# A helical minibinder against a Paracoccus monooxygenase

The binder covered a largely helical surface of a monooxygenase from Paracoccus, where charged side chains lay beside a small nonpolar patch. It was a 72-residue minibinder that reached this surface with two helices.

Target sequence: MQLIVRYTHADPATFRTAFDADAEDRGRNGLTLLQLWREDDGHSWALFQVGNPKAARDYLKGAAAVFAAQAGVTATDAHFVETV

Starting binder: SLSPEEKAAILARFNSFFDDVEEQFREFVAAKIEEAESEEEKEELEEFLDNFVVVLQYVRALLKMILRQLLQ

Here is the predicted structure of the unmutated complex.
Amino acid sequence: MQLIVRYTHADPATFRTAFDADAEDRGRNGLTLLQLWREDDGHSWALFQVGNPKAARDYLKGAAAVFAAQAGVTATDAHFVETV
Amino acid sequence: SLSPEEKAAILARFNSFFDDVEEQFREFVAAKIEEAESEEEKEELEEFLDNFVVVLQYVRALLKMILRQLLQ
Repeated sequence: MQLIVRYTHADPATFRTAFDADAEDRGRNGLTLLQLWREDDGHSWALFQVGNPKAARDYLKGAAAVFAAQAGVTATDAHFVETV
Repeated sequence: SLSPEEKAAILARFNSFFDDVEEQFREFVAAKIEEAESEEEKEELEEFLDNFVVVLQYVRALLKMILRQLLQ
């Protein structure tokens, strides 16, 4: 199971600094970064391996809002996916 | 000022505290589930645990943000 996220952010440097600092917190919730892409100055995409689906969903419900505030993220579009 | 090693040790102790709180609360709820008389009571206890964990992780994230600012 993987998680694909598109972030809408105000500033790409602020986003990247906060995103790198959040790695430990994501890891505690079973999210391992596989790839990070910049689409443009206002949008980035991340692909995560999901090791604990329950913890990852709980993280998105609560603690991810703290990351979003630090990162200047104004919208998050998240999709849990399976390999077919 | 604190060294990188001292900052890392403080953050590790912070994370261990929250890990211990979560583990103790999970053990407490597990014991209550074993004592439960009905399936409805077990489901209520499981929902209570789920909500507690979400709130606990939110509080951890907020306090860690503050802690990192103080360690700068």

The structures and effects on binding described here all came from computation, so they are plausible estimates and were never measured. Each mutant was made from the best design so far, called the baseline, and compared with it. Every substitution was in the binder.

## Alanine in place of Val54

Val54, on the binder's second helix, rested against the target's Asp58 and Lys61. With alanine there, the predicted interaction suffered, and the baseline stood. The mutant could not be placed on the target with confidence. Perhaps a lone methyl group was too small to fill the space valine had occupied.

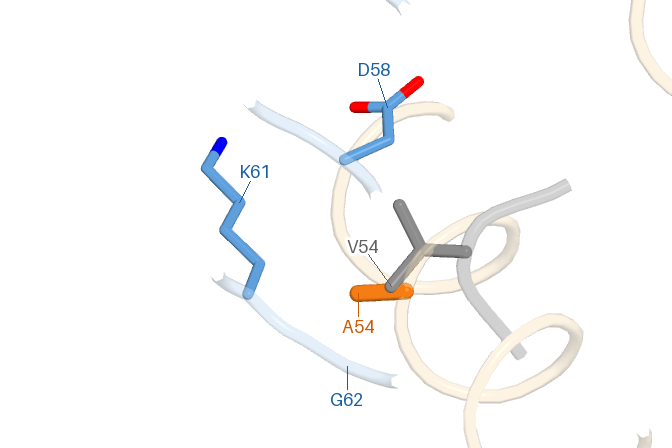
Alanine in place of Val54 near the target's Asp58, Lys61 and Gly62, with the old side chain gray, the new one orange and target residues blue. Only one of the repeated predictions is pictured each time, with dashes for its possible hydrogen bonds; the description keeps to bonds found in a majority of the models.

## Methionine in place of Leu62

Leu62, also on the second helix, touched the target's Val66. Judged against the baseline, the methionine mutant's predicted hold was neither firmer nor looser, so leucine stayed. Methionine made the same contact, suggesting that either nonpolar side chain could serve.

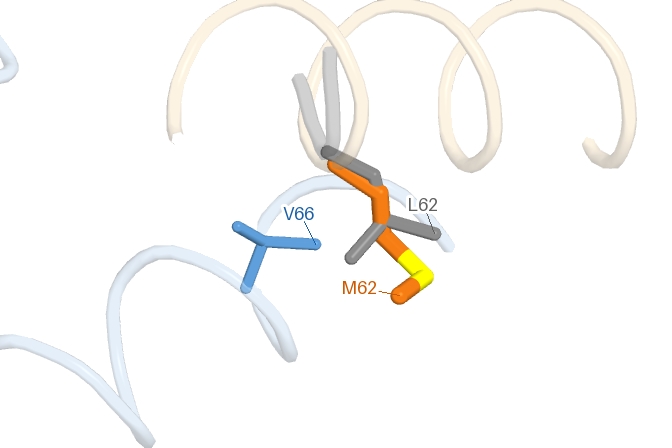
Methionine in place of Leu62, beside the target's Val66.

## Tyrosine in place of both Val54 and Arg68

Val54 lay against the target's Asp58 and Lys61, while Arg68, late in the second helix, formed a salt bridge with the target's Glu24 and a hydrogen bond to the backbone of its Ala21. The two tyrosines appeared detrimental to predicted binding and were dropped. No reliable binding position emerged. Crowding at 54, the lost charge at 68, or both could have been responsible.

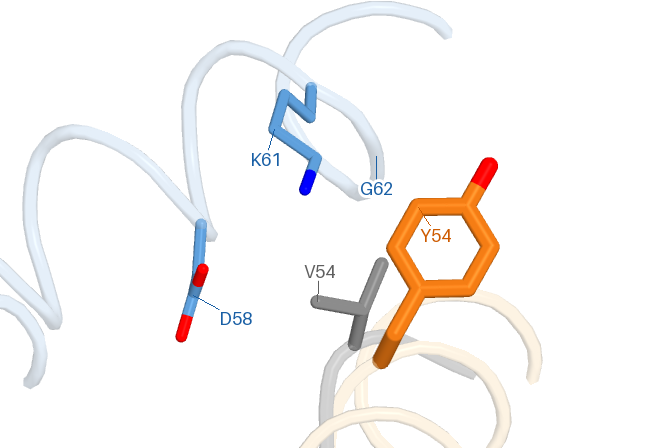
Tyrosine in place of Val54, near the target's Asp58, Lys61 and Gly62.

## Asparagine in place of Asp19

Asp19, on the first helix, formed a salt bridge with the target's Arg28. The computed interaction was essentially unaffected by asparagine, and aspartate stayed. Asn19 only grazed that arginine, which also lost the binder's Asn15 but gained contact with its Arg60. The binder's Arg68 lost its bridge to the target's Glu24. Evidently the bridge from position 19 was dispensable in this setting.

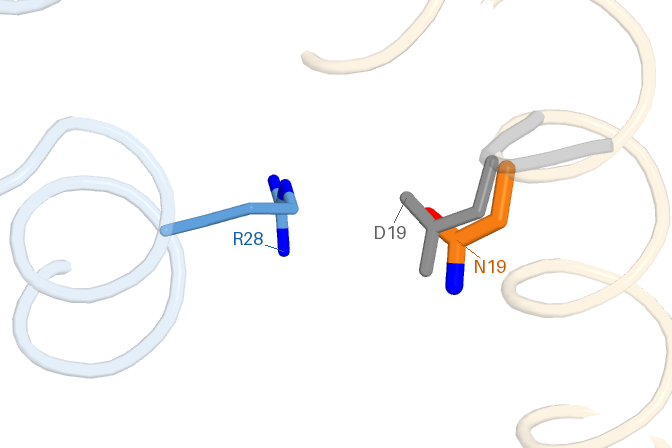
Asparagine in place of Asp19, beside the target's Arg28.

## Glutamate in place of Arg60 and serine in place of Ala61

On the second helix, Arg60 sat near the like charge of the target's Arg28, and Ala61 touched the target's Ala63 and Val66. The double mutant's modelled hold was about as firm as that of the baseline, which stood. Glu60 hardly reached the arginine, while Ser61 kept alanine's contacts. Reversing the charge had produced no salt bridge, although opposing effects of the two substitutions could not be excluded.

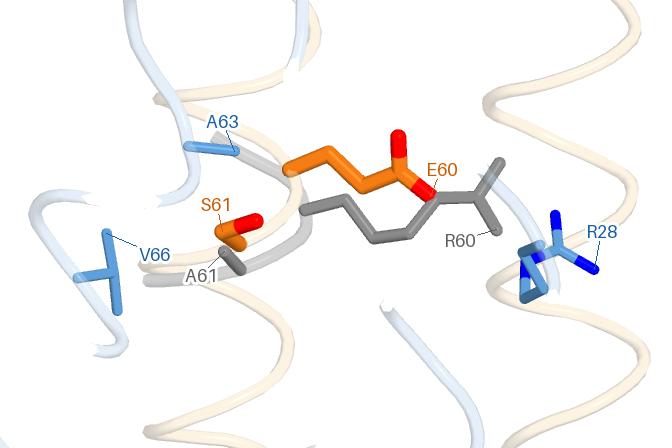
Glutamate in place of Arg60 and serine in place of Ala61, with the target's Arg28, Ala63 and Val66.

## Alanine in place of Ser16

Ser16, on the first helix, had no lasting contact with the target. Alanine appeared inconsequential for predicted binding and was not kept. It likewise stayed clear of the target.

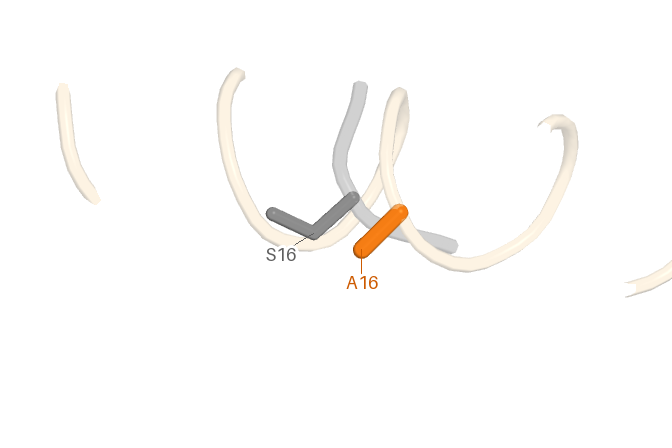
Alanine in place of Ser16, with no target residue close enough to draw.

## Glutamate in place of Ala31

Ala31 lay farther along the first helix, off the interface. With glutamate, the predicted interaction was much the same, and the baseline remained. The added charge found no partner on the target, which probably explained the indifference.

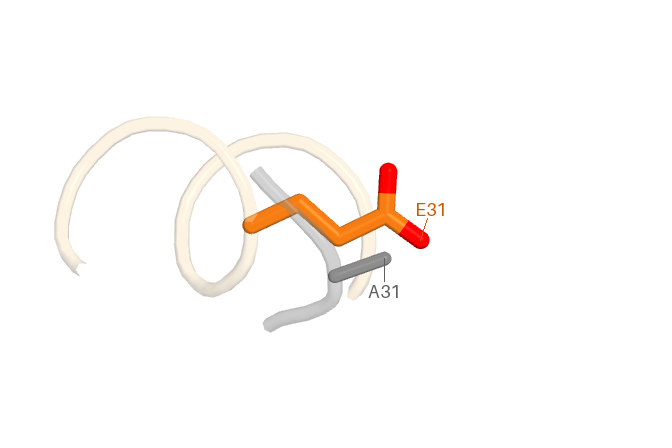
Glutamate in place of Ala31, with no target residue within drawing range.

## Aspartate in place of Asn15 and lysine in place of Gln57

Asn15, on the first helix, hydrogen-bonded to the target's Glu24 and leaned on its Arg28. Gln57, on the second, just brushed the target's Ala63. This mutant's predicted hold was firmer, and it became the baseline.

Asp15 formed a salt bridge with the target's Arg28, despite lying near the acidic Glu24 and Asp25. Lys57 hydrogen-bonded to the target's Asn29 and lay against its Asp58, while the binder's Arg68 lost its bridge to Glu24. Either substitution might have supplied the gain.

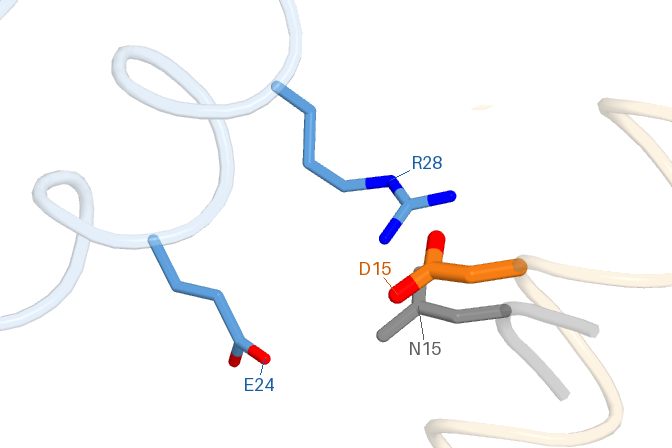
Aspartate in place of Asn15, with the target's Glu24 and Arg28.

## Histidine in place of Arg60

Arg60 still sat close to the target's positively charged Arg28. Histidine appeared beneficial to predicted binding and was carried forward. His60 made only glancing contact with that arginine, and the binder's Asp15 was no longer close to the target's Asp25. A mostly neutral side chain may have eased repulsion, but the earlier glutamate, paired with Ser61, had brought no gain, so charge might not have been the whole explanation.

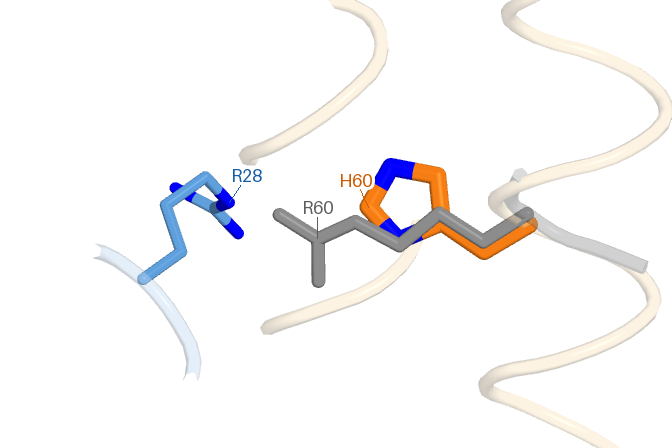
Histidine in place of Arg60, near the target's Arg28.

## Tryptophan in place of Asp19 and aspartate in place of His60

Asp19 bridged to the target's Arg28, which His60 scarcely touched. The predicted interaction suffered severely, and both substitutions were discarded. The mutant had no dependable placement on the target. Since asparagine had been tolerated at 19, tryptophan's bulk was a likelier culprit than the lost charge, but Asp60 could also have been to blame.

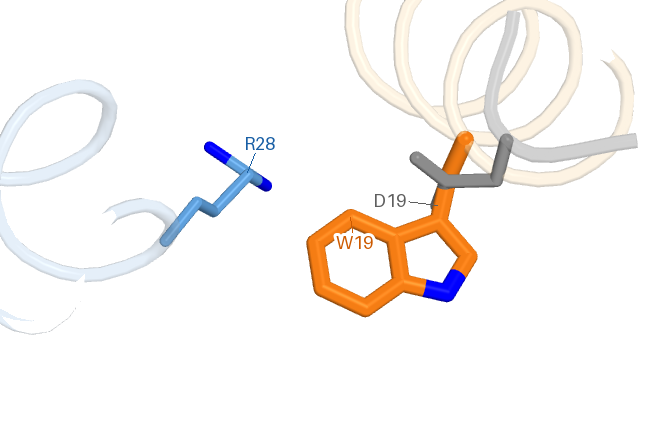
Tryptophan in place of Asp19, beside the target's Arg28.

## Isoleucine in place of Lys57

Lys57 hydrogen-bonded to the target's Asn29 and touched its Asp58. Judged against the baseline, the isoleucine mutant's computed hold was firmer, so it took over. Ile57 nestled among the target's Asp58, Tyr59, Gly62 and Ala63, while the binder's Tyr58 lost a contact with Ala63. Burying a branched hydrocarbon there was apparently worth more than the hydrogen bond.

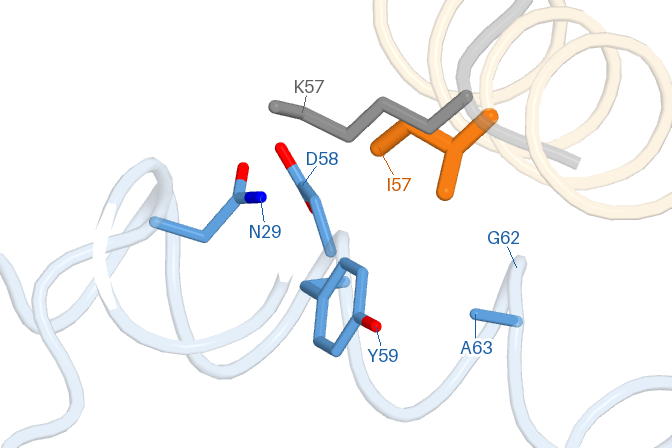
Isoleucine in place of Lys57, with the target's Asn29, Asp58, Tyr59, Gly62 and Ala63.

## Proline in place of Asp15 and tyrosine in place of Arg68

Asp15 formed a salt bridge with the target's Arg28, and Arg68 by now formed one with the target's Asp25. The pair of substitutions appeared highly detrimental to predicted binding and was rejected. Pro15 hardly met the arginine, Tyr68 made no steady contact, and the binder's Lys64 no longer rested against Asp25. The lost bridges probably mattered, and proline may have disturbed the first helix, but these effects could not be separated.

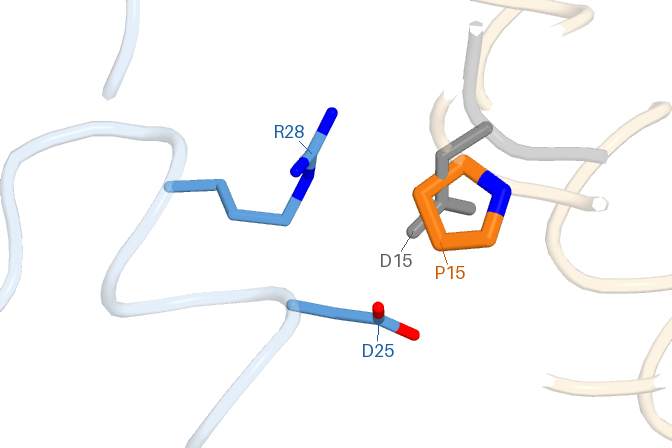
Proline in place of Asp15, near the target's Asp25 and Arg28.

## Valine in place of Phe14 and lysine in place of Arg26

Phe14 and Arg26, both on the first helix, had no persistent contact with the target. The modelled interaction benefited, and both substitutions joined the baseline. Neither new residue engaged the target, and the binder's Lys64 lost its close packing against the target's Asp25. The contacts did not explain this gain.

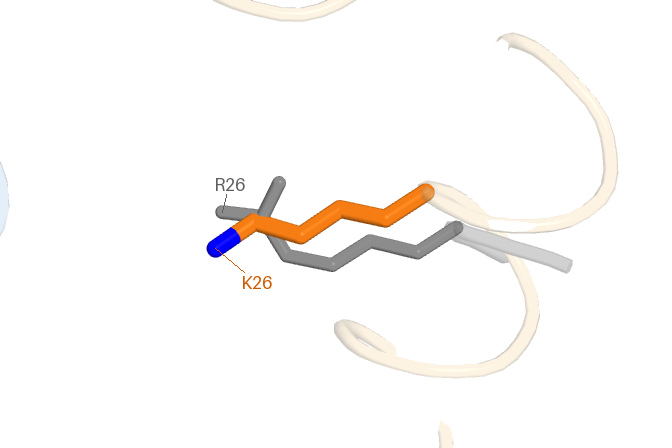
Lysine in place of Arg26, with no target residue near enough to draw.

## Phenylalanine in place of Ala61

Ala61 faced the target's Ala63 and Val66 with just a methyl group. The phenylalanine mutant's predicted hold was far looser, and alanine stayed. No trustworthy arrangement of the complex was found. A broad, rigid ring probably could not fit where alanine and serine had.

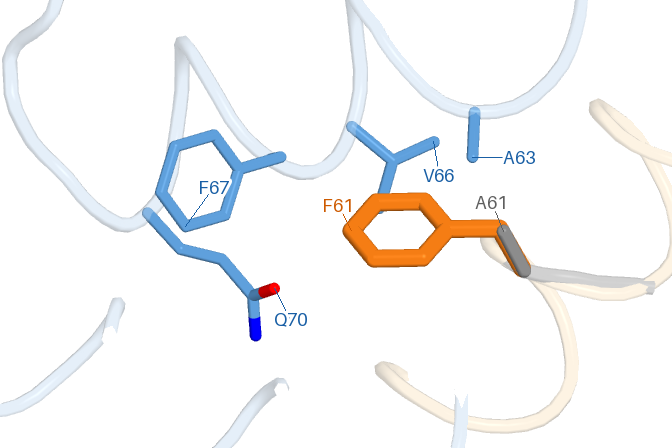
Phenylalanine in place of Ala61, laid onto the earlier design's pose, with the target's Ala63, Val66, Phe67 and Gln70.

## Methionine in place of Ala61

Ala61 still touched the target's Ala63 and Val66. Methionine appeared beneficial to predicted binding and entered the baseline. It kept those contacts and also reached the target's Asp25 and Tyr59. The site seemingly had room for a slender, flexible chain that could bend into spaces closed to a ring.

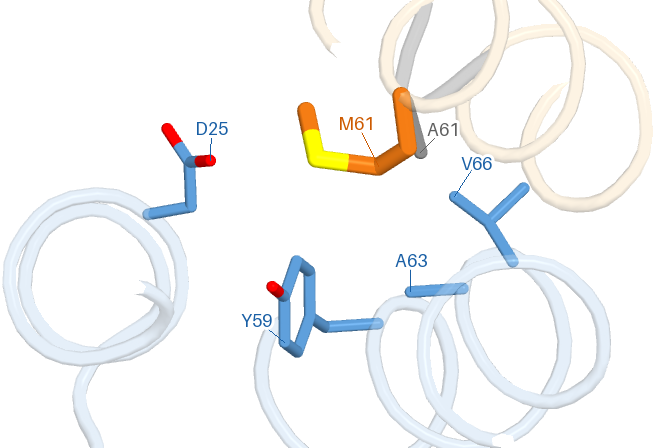
Methionine in place of Ala61, with the target's Asp25, Tyr59, Ala63 and Val66.

## Glutamine in place of Ile57

Ile57 sat among the target's Asp58, Tyr59, Gly62 and Ala63. With glutamine, the starting residue, the predicted interaction suffered greatly, so isoleucine stayed. Gln57 merely skimmed the target's Asn29, Asp58, Tyr59 and Ala63. The binder's Tyr58 regained the target's Ala63, but its Val53 lost Asp58 and its Met61 lost Tyr59. Isoleucine thus seemed both to fill this site and to help seat its neighbors.

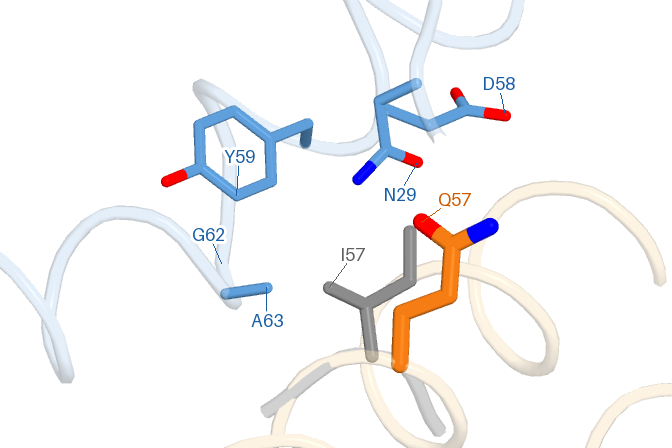
Glutamine in place of Ile57, with the target's Asn29, Asp58, Tyr59, Gly62 and Ala63.

## The final design and the target's preferences

The best design carried Val14, Asp15, Lys26, Ile57, His60 and Met61. It was predicted to bind far better than the starting design, with a confidently modelled interface.

Final binder: SLSPEEKAAILARVDSFFDDVEEQFKEFVAAKIEEAESEEEKEELEEFLDNFVVVLIYVHMLLKMILRQLLQ

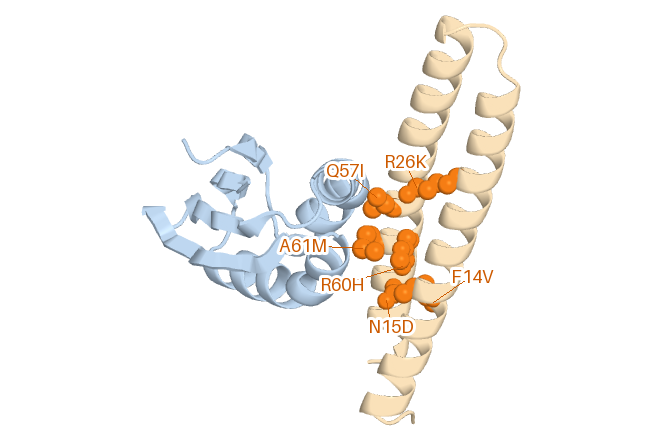
The final complex, with the target pale blue, the binder pale orange and side chains that differ from the start shown as orange spheres.

The predictions favored a nonpolar face on the binder's second helix, covering the target from Asp58 to Gln70. The clearest preferences were for branched isoleucine at binder position 57 and flexible methionine at 61, both reaching the target's Tyr59 and Ala63. Valine suited 54, and leucine or methionine served at 62. The binder's Val53, Tyr58 and Met65 completed this face but were never varied.

Around that core, the favored design paired opposite charges: the binder's Asp15 and Asp19 with the target's Arg28, its Lys64 and Arg68 with the target's Asp25, and its Asp50 with the target's Lys54. Not every bridge was shown to be needed, and asparagine was tolerated at 19. At 60, histidine was preferred to arginine.

The predictions argued against alanine at 54, glutamine at 57 and phenylalanine at 61. Tyrosine at 54 or 68, proline at 15, tryptophan at 19 and aspartate at 60 also warranted caution, although each was tried only alongside another substitution.